# Minibinder design against a YdhG-like domain-containing protein

The target is a YdhG-like domain-containing protein from unclassified Candidatus Dadabacteria.

Target sequence: MTIDEYMAKVPAGRRGRVEEIMGRTRSWFPDARITIRYRIPTFVIGRNWVSVANQKGYVSVYTCSQEHIAPYIEKHPGIKHGTGCLNFRDRDEIDFGDLMEVVSRALTMKKA

Starting binder sequence: MREKIKEKAELLKQTDDIKTQISILQAIASLLKHSEGMAYMIAYNIALNALNYSKYDDYDFKSAVDNLIYYLQIILEEEEEEEEEQ

Computed backbone of the complex, before any changes:
Amino acid sequence: MTIDEYMAKVPAGRRGRVEEIMGRTRSWFPDARITIRYRIPTFVIGRNWVSVANQKGYVSVYTCSQEHIAPYIEKHPGIKHGTGCLNFRDRDEIDFGDLMEVVSRALTMKKA
Amino acid sequence: MREKIKEKAELLKQTDDIKTQISILQAIASLLKHSEGMAYMIAYNIALNALNYSKYDDYDFKSAVDNLIYYLQIILEEEEEEEEEQ
């Protein structure tokens, strides 16, 4: 499966949001490799990763640790989240400045 | 872990009873809570989201259960393919 094949399966109303998150991530971290892991677009630097996935009710940004998302949820306490992931519903605005911090932590912080 | 997750995924597919599905989801979440690696971490978050929906909306709960089953199948297939190539 390619990135283009993944994007073709994203519903049209959600596709622009997924594309914007991915495009911003490529711009912020041009050295990151982009690939498909477990049918999810994944940016990789060494052993570090961040993934962007379309889900039924939201677009998810997955990271490996709560530490990576903590700055975002502190500033945006109403946003849905899991352990290490942010879940952006269609009505949620995305603060890309604050998302950049999450992605930066996911791709650059040393794993414990 | 792989065999336990496979067993739970099969059990989840076999029932439409919501209380039974919640019990199986709790077992999956417990197995995955301290797991490492991208695949199991994402599965853990999907299971937690499904459990959250069980409190509010039966329709979204059923869809979240189906999403978890689908995702677990992808994980099991990709790990199986890696083993065969080695």

All structures and effects on binding described here are computed predictions, not measurements.

## Helix 3 and the neighbouring helix 4

The first variant puts serine in place of the binder's Ala39 and methionine in place of Ile42, both in helix 3. Predicted binding is far weaker, and the starting design remains the current lead. Originally, Ala39 rests against the target's Tyr38, and Ile42 against its Ile40 and Tyr62. This greasy patch may suit neither a hydroxyl nor a longer chain, but the variant has no reliable bound model to check.

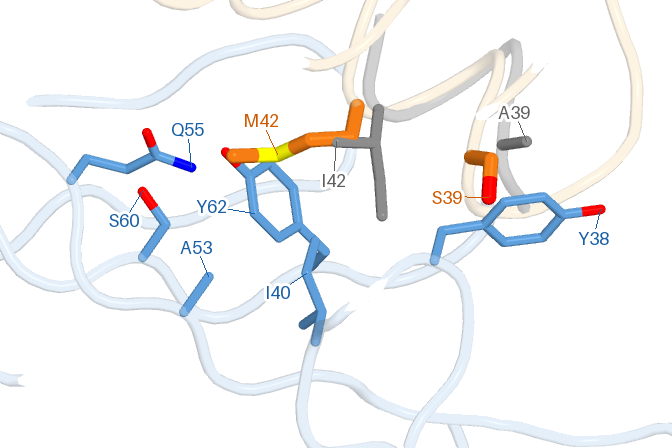
Serine in place of Ala39 and methionine in place of Ile42, overlaid on the earlier pose, with old side chains gray, new ones orange and target residues, including Tyr38, Ile40 and Tyr62, blue. The close-ups each come from a single predicted structure, whose polar contacts are dashed; the text goes by what most predictions agree on, which may be fewer bonds.

With threonine in place of Asn49 and glutamate in place of Tyr56 in helix 3, the binder comes out ahead in the prediction and becomes the current lead. Thr49 loses asparagine's hydrogen bond to the target's Tyr58 but still lies against the ring. Glu56 forms a salt bridge with the target's Lys80, where tyrosine had no lasting contact. Either change could be responsible.

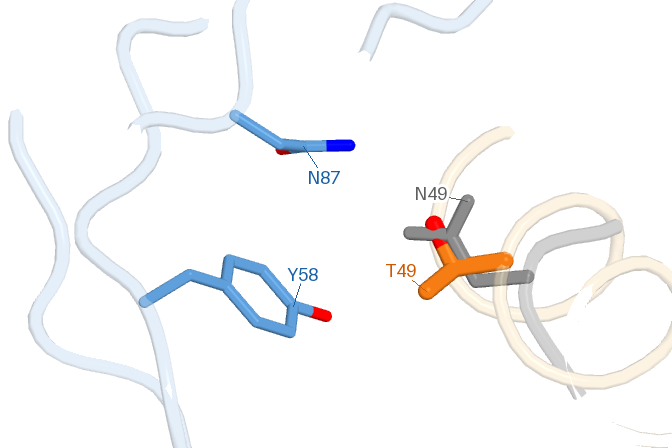
Threonine in place of Asn49, with the target's Tyr58 and Asn87.

Next come valine in place of the binder's Leu48 and, in helix 4, aspartate in place of Ser63. Predicted affinity is higher, and both are kept. Valine settles against the target's Thr83, which leucine only grazed, and aspartate adds a salt bridge to an existing contact with the target's Lys56. The binder's Asn45 also gains hydrogen bonds to the target's Thr83 and Gly84 backbone, so a closer fit there may contribute.

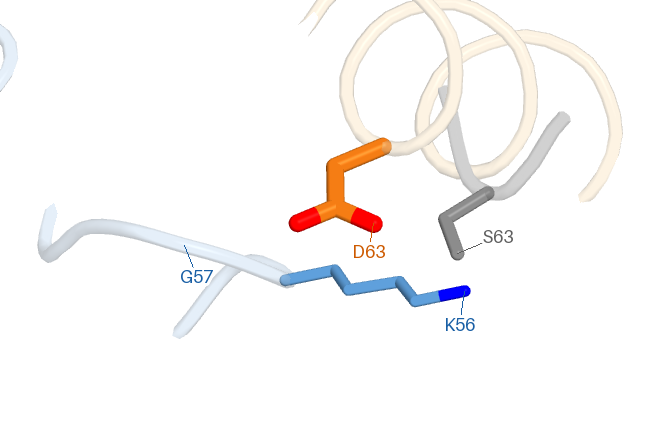
Aspartate in place of Ser63, with the target's Lys56 and Gly57.

Arginine in place of both Tyr53 and Asn67 of the binder has a negative predicted effect, so the current lead stands. Tyr53 lay against the target's Tyr58 and Lys80, whereas Arg53 brings a positive charge close to that lysine. Arg67 hydrogen-bonds to the target's Gln55 and Tyr58 but gives up asparagine's contacts with Lys56. Both changes plausibly clash with the positive charge of this surface.

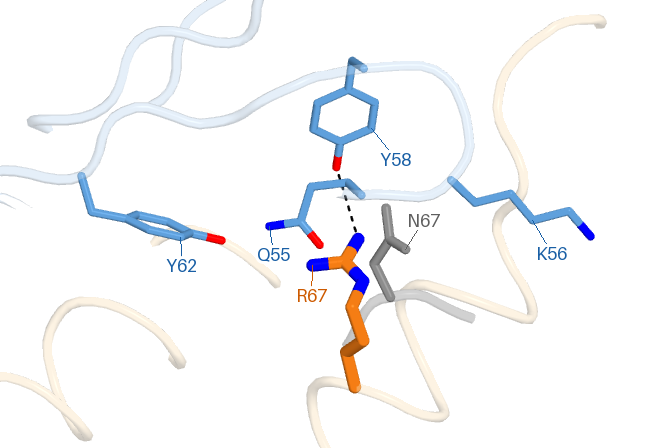
Arginine in place of Asn67, with the target's Gln55, Lys56 and Tyr58.

## The hydrophobic patch and the Thr83 loop

The binder now takes leucine in place of Ala39, phenylalanine in place of Asn45 and aspartate in place of Tyr70. It comes out far behind in the prediction and is dropped. No dependable complex emerges, so the cause is uncertain. Asn45 had hydrogen-bonded to the backbone of the target's Thr83, Gly84 and Cys85, which a phenyl ring cannot do. Leu39 might also crowd the target's Tyr38, while Tyr70 had only brushed its Arg39.

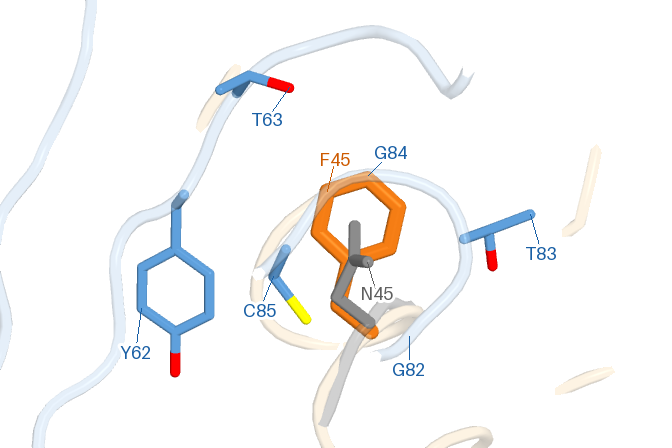
Phenylalanine in place of Asn45, with the target's Tyr62, Thr83, Gly84 and Cys85.

Another variant has alanine in place of the binder's Ile46 and leucine in place of both Ile74 and Glu78. Predicted affinity is much lower, and it is set aside. The leucines preserve the old contacts, both with the target's Tyr38 and Leu74 also with its Arg39. Alanine, however, no longer reaches the target's Tyr62, and the binder's Ile42 leaves the target's Trp49. Lost hydrophobic packing is a reasonable explanation, though the leucines may share the blame.

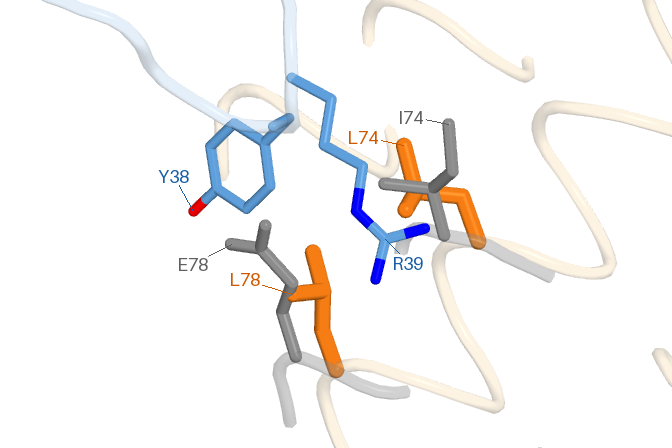
Leucine in place of Ile74 and Glu78, with the target's Tyr38 and Arg39.

## Contacts around the target's Lys56, Trp49 and Tyr58

Helix 4 of the binder receives asparagine in place of Asp58, glutamate in place of Asp66 and aspartate in place of Asn67. Predicted binding is about the same, and the current lead stays. Residue 58 has no stable contact in either form, and Glu66 preserves the salt bridge to the target's Lys56. Asp67 loses a hydrogen bond to the target's Tyr58 but holds on to its Gln55 and Lys56.

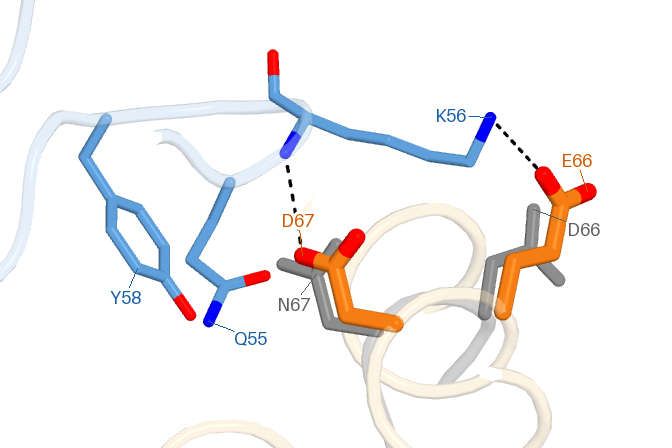
Aspartate in place of Asn67 and glutamate in place of Asp66, with the target's Gln55, Lys56 and Tyr58.

Valine in place of the binder's Met41, made alone, strengthens predicted binding and is carried forward. Methionine touched the target's Cys64, and valine touches both Cys64 and Trp49. The binder's Val48 also picks up the target's Gly82. A compact, branched side chain seems to seat helix 3 better here than a long, flexible one.

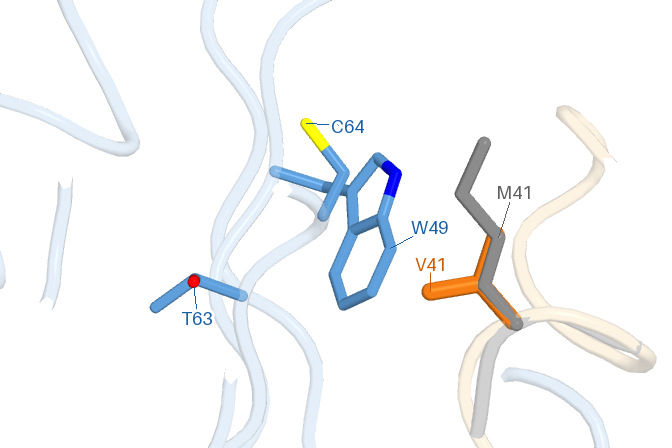
Valine in place of Met41, with the target's Trp49 and Cys64.

For aspartate in place of Ala64 and valine in place of Ile75, both in helix 4, the predicted effect is positive, giving a new current lead. Alanine had no persistent partner, but Asp64 hydrogen-bonds to the target's Tyr58. Val75 rests on the target's Tyr38, which isoleucine hardly reached. The binder's Tyr53 also gains hydrogen bonds to the target's His81, and its Asp58 pairs with the target's Lys80, so the benefit may be spread widely.

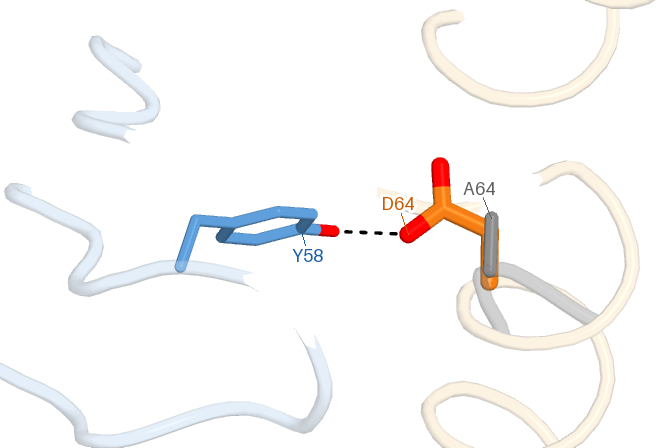
Aspartate in place of Ala64, with the target's Tyr58.

Aspartate in place of the binder's Asn67, now on its own, leaves predicted affinity essentially unchanged and is not adopted. Again the hydrogen bond to the target's Tyr58 goes, while packing on Gln55 and Lys56 and the bond to the Lys56 backbone remain. The Tyr58 bond appears dispensable at this position.

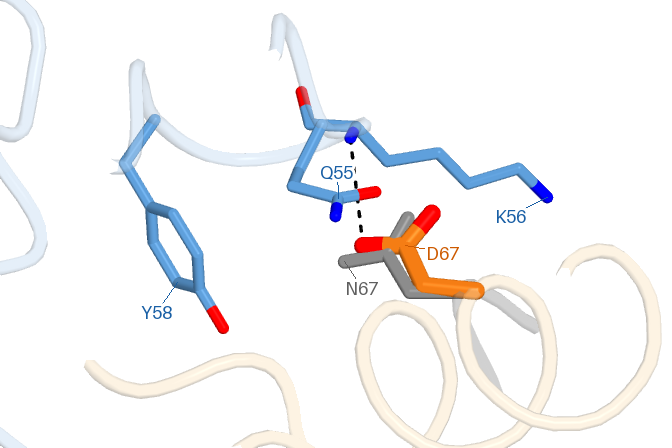
Aspartate in place of Asn67, with the target's Gln55, Lys56 and Tyr58.

## The target's Lys80 loop and the binder's charged surface

With alanine in place of both Tyr53 and Glu56, the binder comes out level in the prediction, and the current lead is retained. Tyrosine's hydrogen bonds to the target's His81 vanish, along with most of its contact with Lys80. Glu56 was by now only skimming that lysine. The binder's Thr49 gains contact with the same lysine, which may compensate, but neither original side chain looks essential.

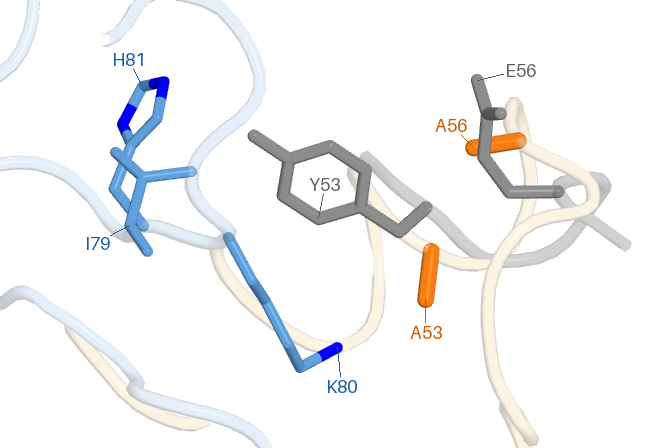
Alanine in place of Tyr53 and Glu56, with the target's Ile79, Lys80 and His81.

The next variant combines isoleucine in place of the binder's Met38, glutamate in place of Asp60 and phenylalanine in place of Tyr71. Predicted binding is stronger, and it becomes the current lead. Ile38 keeps the target's Trp49 but releases its Arg37 and Thr42. The longer Glu60 reaches the target's Lys80 and Arg89, taking over salt bridges from the binder's Asp58. Phe71, lacking a hydroxyl, touches the target's Ile40 as well as Tyr38. Their separate contributions are unknown.

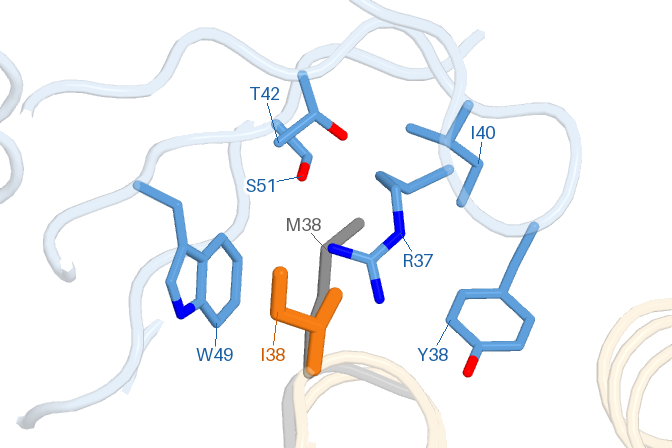
Isoleucine in place of Met38, with the target's Arg37, Thr42 and Trp49.

Glutamate in place of the binder's Asp63, glutamine in place of Asp66 and aspartate in place of Glu77 have a neutral predicted effect and are not kept. Residues 63 and 66 both lose their salt bridges to the target's Lys56, although both touch it. Residue 77 loses a marginal contact with the target's Arg39. Those bridges may matter little, or a new one from the binder's Glu60 to the target's Arg91 may offset them.

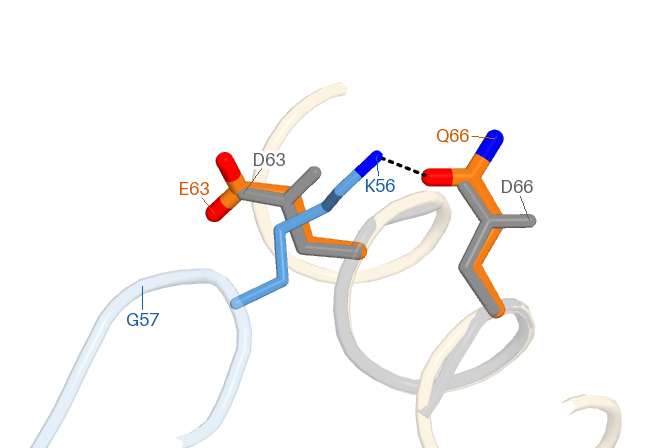
Glutamate in place of Asp63 and glutamine in place of Asp66, with the target's Lys56 and Gly57.

Predicted affinity is lower with leucine in place of the binder's Val48 and glutamine in place of Tyr53, so neither is retained. Leucine keeps the target's Thr83 but loses Gly82. Glutamine trades tyrosine's contacts along the target's Ile79 to His81 for a hydrogen bond to Lys80. Since alanine was tolerated at 53, suspicion leans toward the leucine, though this pair cannot settle it.

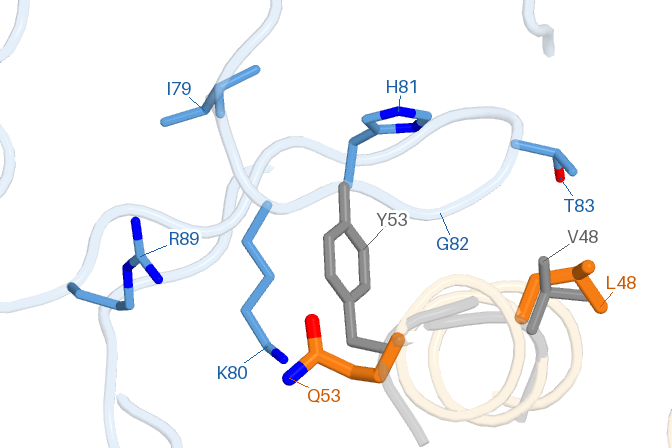
Glutamine in place of Tyr53 and leucine in place of Val48, with the target's loop from Ile79 to Thr83.

## Side-chain size along helices 3 and 4

Tyrosine in place of the binder's Val41, histidine in place of Thr49 and leucine in place of Ile74 put the variant far behind in the prediction, and it is discarded. Tyr41 adds hydrogen bonds to the target's Thr63, Thr83 and Gly84, His49 adds contact with its Tyr58, and Leu74 loses its Tyr38. Meanwhile the binder's Ile42 leaves the target's Trp49, and Asn45 loses the target's Tyr62 and Gly84 backbone. The larger rings may gain their contacts by dislodging more valuable ones.

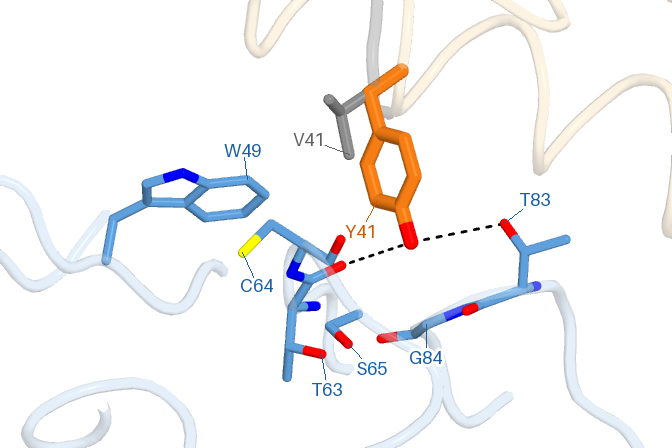
Tyrosine in place of Val41, with the target's Trp49, Thr63, Cys64, Thr83 and Gly84.

Glycine in place of the binder's Ala39, with asparagine in place of its loop residue Asp57, makes little difference to predicted binding. The current lead stays. Glycine nearly loses touch with the target's Tyr38, and residue 57 has no regular partner either way. Alanine's methyl group thus seems to add little.

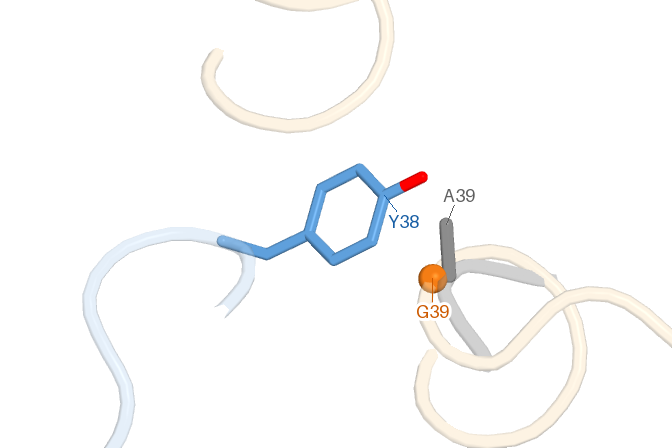
Glycine in place of Ala39, with the target's Tyr38.

Glutamate in place of the binder's Asn67 gives weaker predicted binding and is not taken up. Like aspartate, it loses the hydrogen bond to the target's Tyr58 and keeps the one to the Lys56 backbone. Unlike aspartate, it also stops packing against Lys56. Because the two acids carry the same charge, the extra length is the likelier problem.

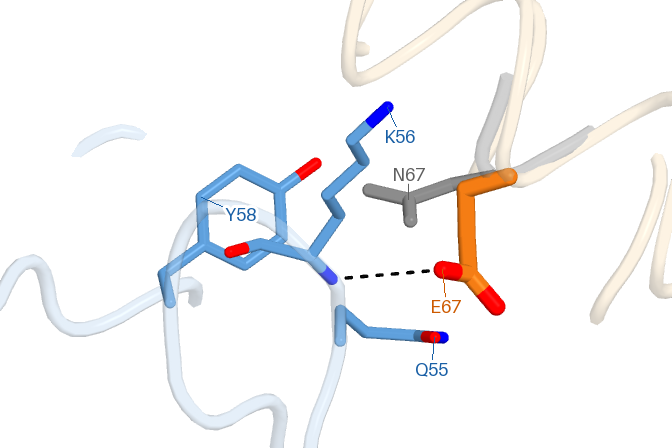
Glutamate in place of Asn67, with the target's Gln55, Lys56 and Tyr58.

With phenylalanine in place of the binder's Asp64, histidine in place of Asn67 and tyrosine in place of Glu77, the predicted effect is strongly negative, and the current lead holds. Phe64 touches the target's Tyr58 and Asn87 but cannot reproduce aspartate's hydrogen bond to Tyr58 or its salt bridge to Lys80. His67 keeps the target's Gln55 but loses Lys56 and Tyr58, and Tyr77 finds no partner. The rings at 64 and 67 probably disrupt a polar network suited to short side chains.

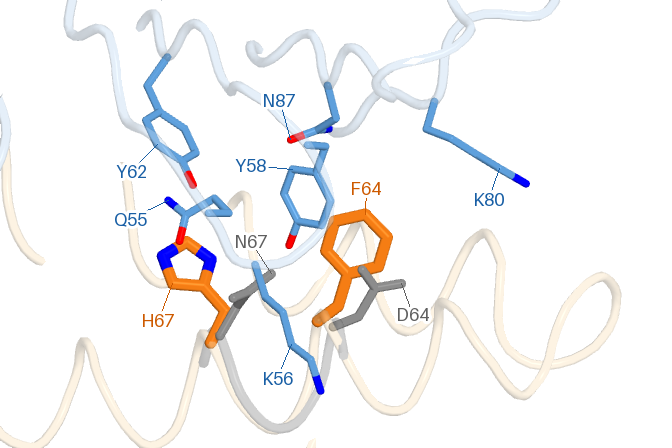
Histidine in place of Asn67 and phenylalanine in place of Asp64, with the target's Gln55, Lys56, Tyr58, Lys80 and Asn87.

## The whole interface

The best design is the current lead established by Ile38, Glu60 and Phe71. It also carries Val41, Val48, Thr49, Glu56, Asp63, Asp64 and Val75. Its interface is modelled with confidence, and its predicted binding is far stronger than the starting design's.

Final binder sequence: MREKIKEKAELLKQTDDIKTQISILQAIASLLKHSEGIAYVIAYNIAVTALNYSKEDDYEFKDDVDNLIYFLQIVLEEEEEEEEEQ

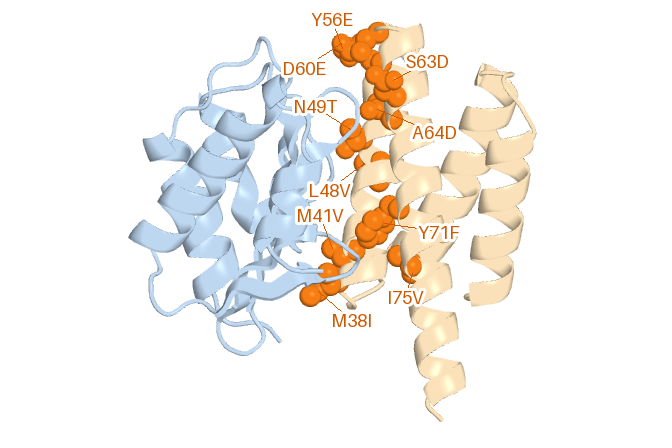
The final complex, with the target pale blue, the binder pale orange and side chains that differ from the start as orange spheres.

The predictions favor compact hydrophobic side chains on helix 3. The binder's Ile38, Val41, Ile42 and Ile46 cover the target's Trp49, Cys64, Ile40 and Tyr62, with valine at 41 the only gain shown by a lone change. Beside them, the binder's Asn45 bonds to the target's backbone from Thr83 to Cys85, and Val48 and Thr49 fit against the target's Gly82, Thr83 and Asn87. A small residue at binder position 39 and nonpolar Phe71, Ile74 and Val75 surround the target's Tyr38.

On the polar side, the predictions favor acids at binder positions 60 and 64, facing the target's Lys80, with Arg89 and Tyr58 as their respective further partners. Position 67 suits a short asparagine or aspartate against the target's Gln55 and Lys56. Positions 53, 56, 63 and 66 tolerate some substitution.

The things to avoid are longer side chains at 67 and, on the less certain evidence of combined changes, positive charge near the target's lysines, rings at 41, 45, 49 or 64, and loss of the isoleucines at 42, 46 and 74.